The target is a gamma-glutamylcyclotransferase from Methylococcaceae: MPLNLNRLFVYGSLKRGTDHPMHKRMLRFCSFLEPARMQGYLYQLEGYPGAVQTGDDQWIQGELYRIEQAVGLFDLLDGYEECSKAFKPPHEYTREAIEVITESGQQLRAWVYLYNFSITGRQRIASGCY

The starting nanobody, numbered sequentially along its chain, is: QVQLVETGGGLVQAGGSLRLSCAASGNISGITRMGWYRQAPGKQRELVAAIFLNGFTLYADSVQGRFTISRDNAKNAVYLQMNSLTPEDTAVYFCNAKAKYYEPGIYVYLYWGQGTQVTVSS

Modelled complex:
């Protein structure tokens, strides 16, 4: 079955209710669908979270968005996550397509910004909820 | 190490303007963004504005259209022009820098200045 890559999964400051200005900015290019989760560990970094994908029975709680204008959205978010071509690789975050499970039980692929640096010594957020 | 020094705070009447400056020194080649946070008494520190290495800027909703962040690469400095100030803008303003270094290993650091007081009287 072909996967639809017009979805974005967010798990940190980009979620609803955080008052972070990037949430309002990204809504110019996407719209909220429903809560969702991905398999992974969530870590507390330098005042922001990072997700690491895993096959374990560990879950990160987040939100799924429909992408309305992909070019505008990724120009905005790749800049914010410092992973556009203007930033020296390797990047702290990478944009990856991964499987998520929606609150309604649907399994699909979504874009997510995964942490790409070492998590050695970082505190895990055991709840999976930032 | 990066050192950040803020200047330009002070007392100003409502409706007035101030310009904050933050000079960065030390191992500045790793800096990927600089910005300003503020903290009012009894409140959490909040983002005010940021400028990224690629020129992208970000503003808190409460300051959008009134505040402008800019960068002077020759002086390794960032500025916050604050116009149409109100008493709600009263806070300690902190300069902030995020830096990434790739040798000997990959590390990310957040650096903070000591803060400069801005007080807006009615």
């Amino acid at each position: 079955m072909p996967l639809n890559l017009n979805r974005l999964f967010v798990y940190g400051s980009l979620k609803r209710g955080t008052d972070h200005p990037m949430h309002k900015r990204m809504l110019r290019f996407c719209s909220f669908l429903e809560p969702a989760r991905m398999q992974g560990y969530l870590y507390q970094l330098e005042g922001y979270p990072g997700a690491v994908q895993t096959g374990d029975d560990q879950w990160i709680q987040g939100e799924l968005y429909r992408i309305e204008q992909a070019v505008g959205l990724f120009d905005l978010l790749d800049g914010y996550e410092e992973c556009s071509k203007a930033f020296k690789p390797p990047h702290e975050y990478t944009r990856e397509a991964i499987e998520v499970i929606t609150e309604s039980g649907q399994q699909l692929r979504a874009w997510v910004y995964l942490y790409n640096f070492s998590i050695t010594g970082r505190q895990r957020i055991a709840s999976g909820c930032y | 190490q990066v050192q950040l020094v803020e200047t330009g705070g002070g007392l100003v009447q409502a409706g007035g303007s101030l310009r904050l400056s933050c000079a960065a020194s030390g191992n500045i080649s790793g800096i990927t963004r600089m910005g300003w946070y503020r903290q009012a008494p009894g409140k959490q520190r909040e983002l005010v504005a940021a400028i990224f290495l690629n020129g992208f800027t970000l503003y808190a909703d409460s300051v959008q259209g009134r505040f402008t962040i800019s960068r002077d690469n020759a002086k390794n400095a960032v500025y916050l022009q604050m116009n149409s100030l109100t008493p709600e803008d009263t806070a300690v303003y902190f300069c902030n820098a995020k830096a990434k270094y790739y040798e000997p290993g990959i590390y990310v650091y957040l650096y903070w200045g000591q803060g400069t007081q801005v007080t807006v009287s009615s």

All structures here are computer models, and every effect on binding is predicted from them rather than measured.

The first mutant is T32G/K98Y/K100D/V108S. In the nanobody, CDR1's T32 touches target E82 and F87, while in CDR3, K98 and K100 form salt bridges with E82 and E92, and V108 meets F117. The mutant is expected to be a much weaker binder than the start. It has no reliable pose; removing positive charge and adding an acid beside glutamates probably hurts.

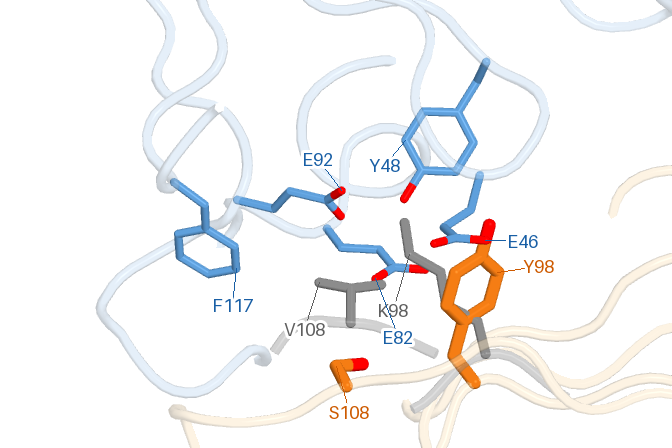
K98Y and V108S on the earlier pose near E82, E92 and F117, with old side chains gray, new ones orange and target residues blue. Each close-up shows one of several predicted models, with close polar atoms joined by dashes; the text follows the consensus of the predictions, so the two can differ.

N54P/K100R/Y102T/I106P alters CDR2's N54, against target F87, and three CDR3 residues: salt-bridging K100, Y102 at K88 and P90, and I106 on F117. The prediction is a stronger binder, which becomes the running best. R100 gives up the salt bridges but takes over Y102's hydrogen bonds to the K88 and P90 backbone, leaving T102 little contact. P54 adds A86, and P106 adds P90. Arginine's reach and proline's rigidity may both help, though their shares cannot be separated.

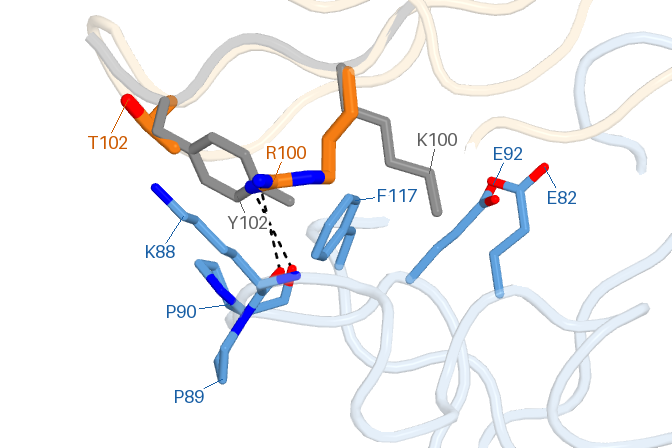
K100R and Y102T near target E82, K88, P90, E92 and F117.

L53E/P54A/T57Y/L110E changes CDR2's L53 and P54, near target F87, T57, whose backbone bonds to R25, and CDR3's L110, on E46. A much weaker binder than the running best is expected. No convincing pose emerges, and E110 may repel E46.

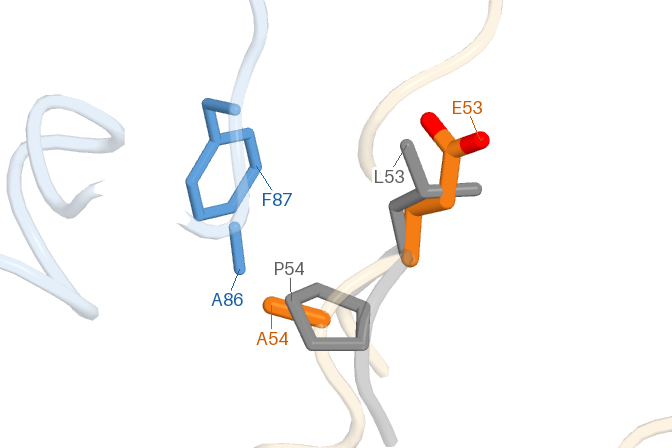
P54A and L53E on the earlier pose beside A86 and F87.

P54A/F56D replaces CDR2 residues resting on target A86 and F87, and on R25 and L76, respectively. This mutant is expected to bind far more weakly. Its placement is uncertain, but aspartate seems a poor substitute for a ring against leucine.

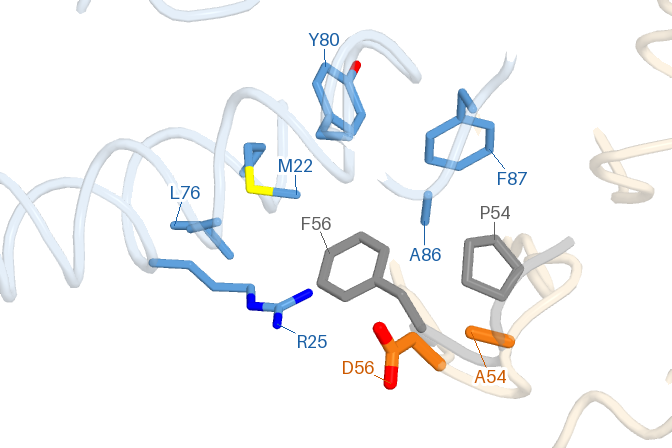
F56D and P54A with target R25, L76, A86 and F87.

In CDR3, Y101R/L110F changes Y101, which has no lasting target contact, and L110, which touches E46. The mutant is expected to be a stronger binder and becomes the running best. R101 stays unengaged, while F110 reaches Y48 as well as E46, suggesting useful aromatic packing. Nearby, P106 and Y107 gain hydrogen bonds to the target backbone at S118 and T120. Neither change is tested alone.

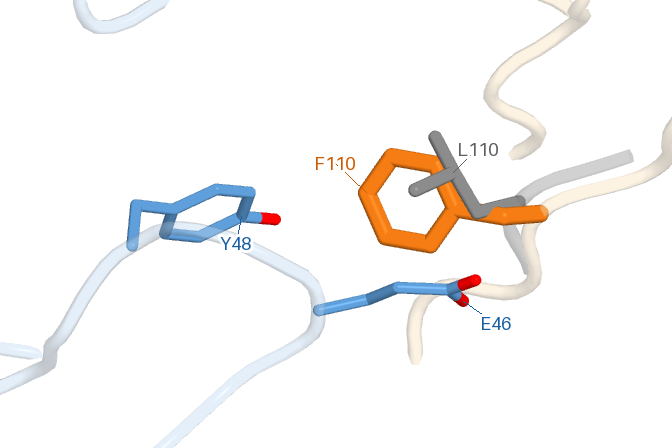
L110F beside target E46 and Y48.

L53W/P54M/Y59M/Y107Q alters L53 and P54 on target F87, CDR2's Y59, which grazes P21, and CDR3's Y107, which lies against S118 and bonds to T120 and R122. Expected binding is much weaker. M54 and M59 preserve the old contacts, but W53 leaves F87 and Q107 keeps only the R122 hydrogen bond. Glutamine probably cannot replace the ring's packing surface.

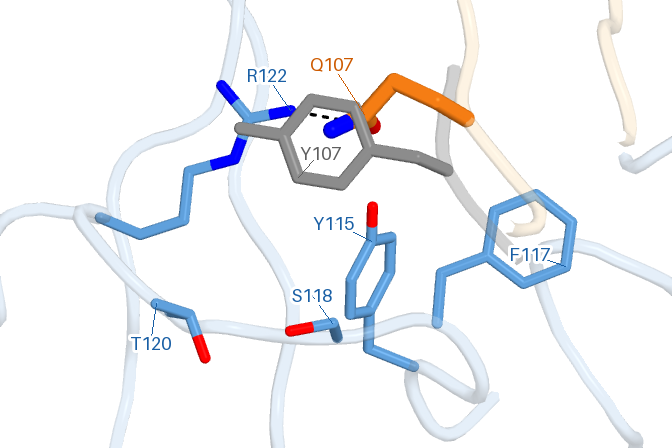
Y107Q near target S118, T120 and R122.

L53G/T57I changes the leucine on target F87 and the threonine bonded to R25. The mutant is expected to be a weaker binder. Both positions now only brush those partners. Since the lost hydrogen bond came from T57's backbone, the loop may have shifted.

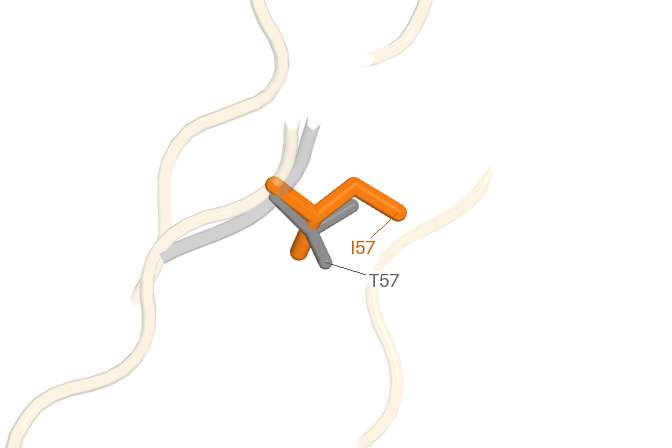
T57I, with no target residue close enough to be drawn.

F56M/L58P/K98F/P106L replaces CDR2's F56 and L58, which share target M22 and Y80, along with K98 at E82 and E92, and P106 on P90 and F117. A far weaker binder is predicted, with no dependable pose. Phenylalanine cannot form K98's salt bridges, and P58 may distort the backbone.

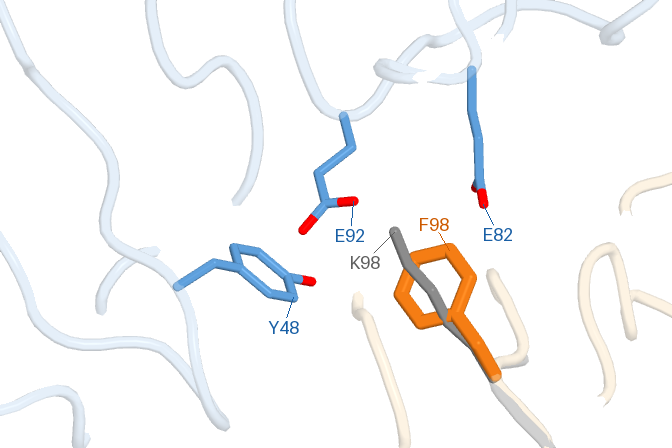
K98F on the earlier pose near Y48, E82 and E92.

T32K/F56W/P106S/Y107N alters T32 at target E82 and F87, F56 among M22, R25, L76 and Y80, and the CDR3 pair along F117 and S118. This is expected to be a much weaker binder. K32 gains a salt bridge to E82 but loses F87, W56 trades R25 and L76 for G79, and S106 and N107 lose their positions' hydrogen bonds. The new charge pair apparently cannot compensate.

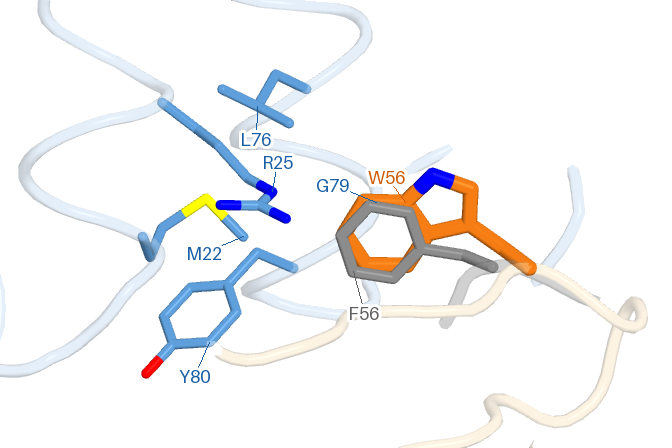
F56W among target M22, R25, L76, G79 and Y80.

T32I/Y107W changes two hydrogen-bonding residues, one facing target E82 and the other T120 and R122. The expected result is a much weaker binder. The model cannot place it confidently; both changes remove hydroxyl groups that those bonds may need.

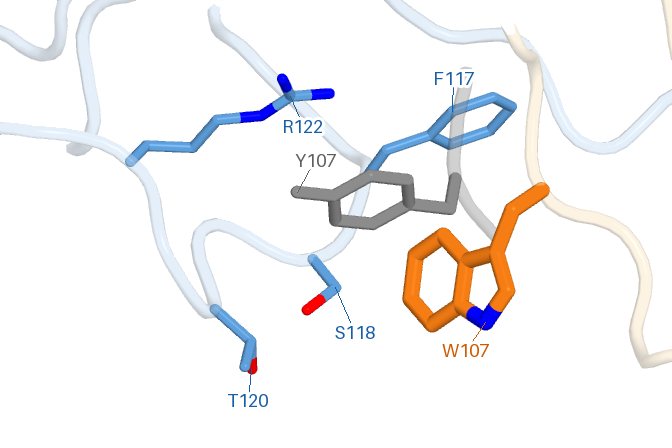
Y107W on the earlier pose near S118, T120 and R122.

F56Y/Y59W changes the ring nestled against target M22, R25, L76 and Y80, and the one skimming P21. Predicted binding falls sharply. W59 remains peripheral, while Y56 leaves its old partners for G79 and F87. The largely nonpolar site may not accommodate an added hydroxyl.

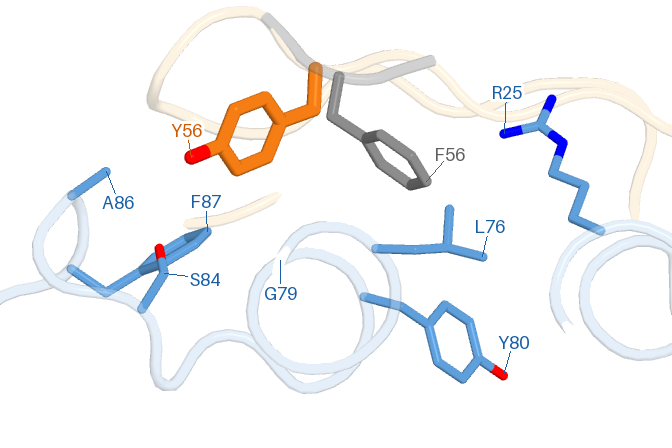
F56Y near target L76, G79, Y80 and F87.

P54R/F56N/L58P/R100A replaces CDR2 residues covering target F87, M22 and Y80, plus the arginine bonded to K88 and P90. A much weaker binder is expected. With no trustworthy pose, the cause is uncertain, though both nonpolar surface and hydrogen-bond donors are removed.

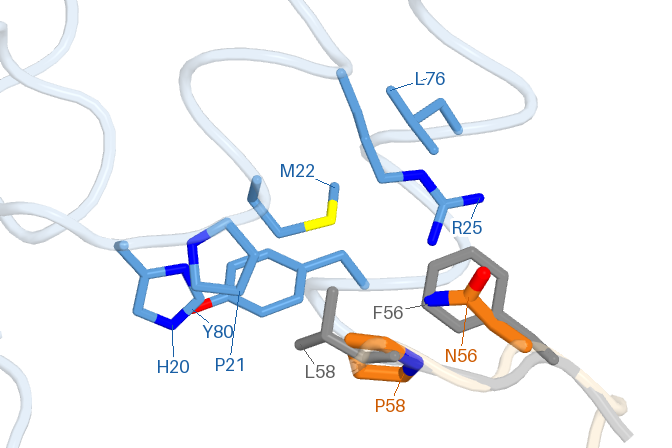
F56N and L58P on the earlier pose near P21, M22, L76 and Y80.

R33A/R100Y changes CDR1's R33, salt-bridged to target E82, and R100 at the K88 and P90 backbone. The mutant is expected to be a far weaker binder. It finds no clear pose, plausibly because two positive charges disappear from an acidic neighborhood.

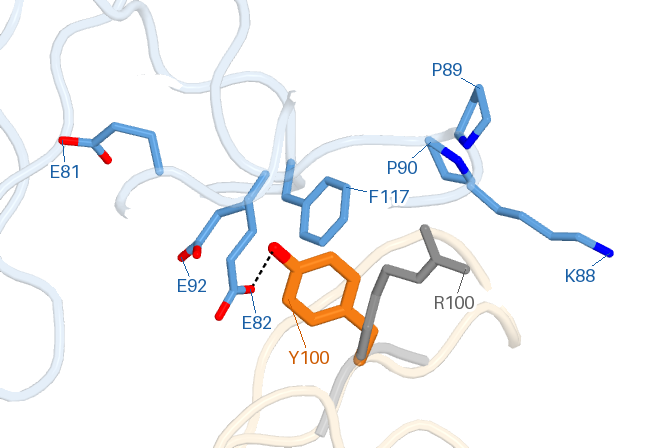
R100Y near target E82, K88, P90 and E92.

L53I/P54N/T57I/T102Y alters the pair on target F87, T57 at R25, and T102, now without a stable contact. Binding is predicted to be much weaker, and the pose is unresolved. N54 and Y102 both occur in the start, so their effects may depend on their surroundings; the contacts offer no explanation.

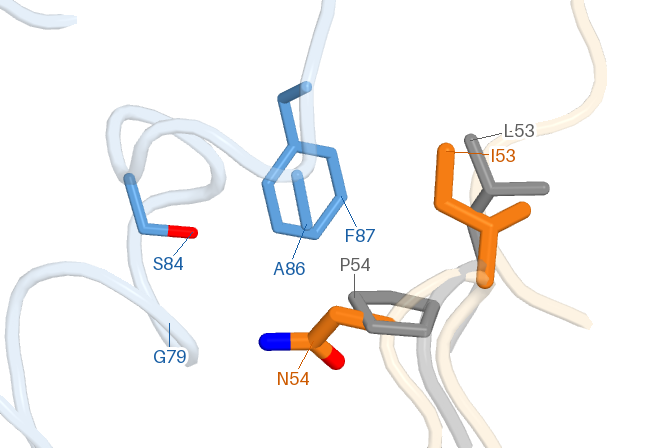
P54N and L53I beside target A86 and F87.

F52Y/P106I changes CDR2's F52, against target Y80 and E82, and P106, on P90 and F117 and bonded to S118. The prediction is a much weaker binder. I106 retains all of proline's contacts, but Y52 loses Y80 and Y107 loses its bond to R122. The extra hydroxyl or a looser CDR3 could be responsible.

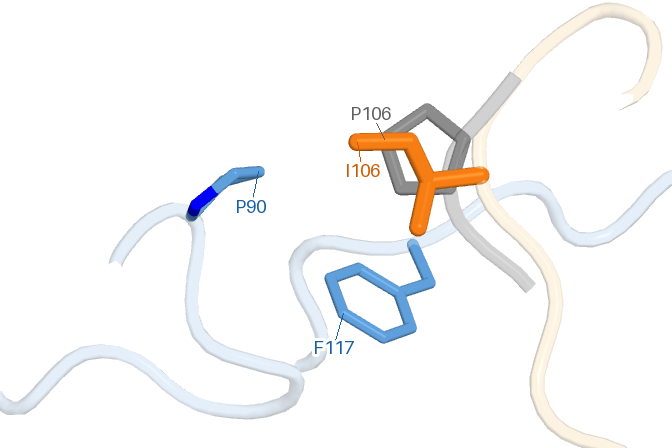
P106I against target P90 and F117.

P54N/L58D/V108A/F110L replaces residues lying on target F87, M22, F117 and Y48, respectively. This mutant is expected to bind much more weakly. No pose is well supported, but the changes shrink nonpolar surfaces and put an acid where leucine met P21, M22 and Y80.

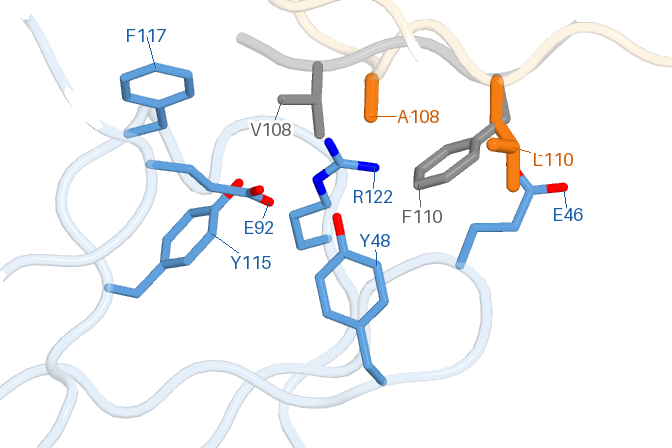
V108A and F110L on the earlier pose near E46, Y48, E92 and F117.

F52G/F56Y/T57L/Y107V alters both phenylalanines on target Y80, T57 at R25, and Y107 at S118 and R122. A far weaker binder is expected. Its pose is undetermined; stripping the rings from positions 52 and 107 probably leaves gaps.

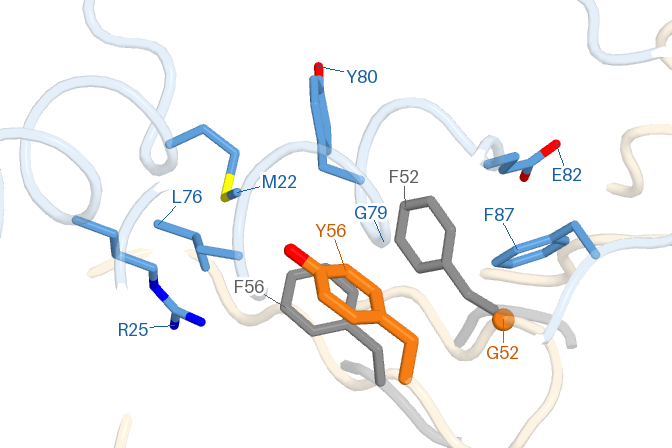
F56Y and F52G near target M22, Y80 and E82.

T57I/V108A changes T57, bonded to target R25, and V108, which rests on E92 and F117. It is expected to be a much weaker binder. A108 keeps F117 and a backbone bond to R122 but loses E92. I57 again lacks the R25 bond, and neighboring F56 loses M22 and Y80, suggesting a displaced CDR2.

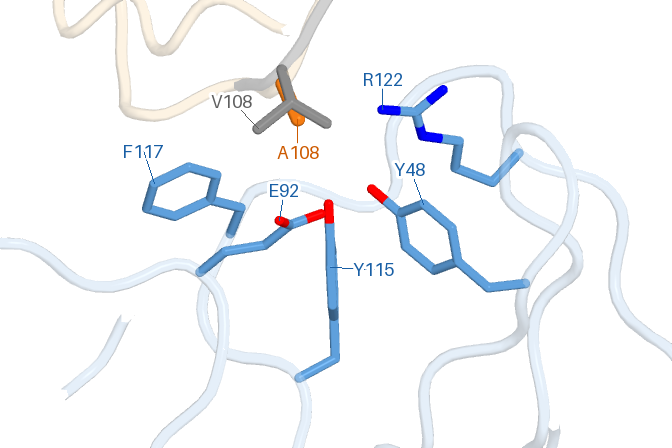
V108A near target E92, F117 and R122.

The best design overall carries N54P/K100R/Y101R/Y102T/I106P/L110F. It is expected to be a much stronger binder than the start, with moderate confidence in its modelled interface.

Its sequence is: QVQLVETGGGLVQAGGSLRLSCAASGNISGITRMGWYRQAPGKQRELVAAIFLPGFTLYADSVQGRFTISRDNAKNAVYLQMNSLTPEDTAVYFCNAKARRTEPGPYVYFYWGQGTQVTVSS

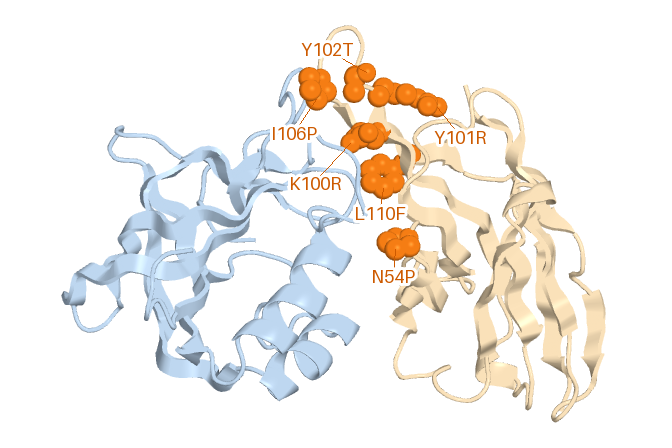
The final complex, with the target pale blue, the binder pale orange and side chains that differ from the start as orange spheres.

The predictions favor a nonpolar CDR2 face: F52, F56 and L58 over the target's P21, M22, L76 and Y80, and L53 and P54 on F87, with T57 retained where the backbone meets R25. The target's acidic E82 and E92 suit the binder's positive R33 and K98, with T32 hydrogen bonding to E82 and R100 reaching the K88 and P90 backbone. Farther along CDR3, the models favor compact P106 and V108 on F117, Y107 along S118, T120 and R122, and aromatic F110 against E46 and Y48.

They disfavor acids on the nonpolar patch or beside the glutamates, loss of the positive charges, hydroxyls on F52 or F56, and replacement of T57 or Y107. Because every mutant combines changes, these preferences are inferences rather than isolated effects.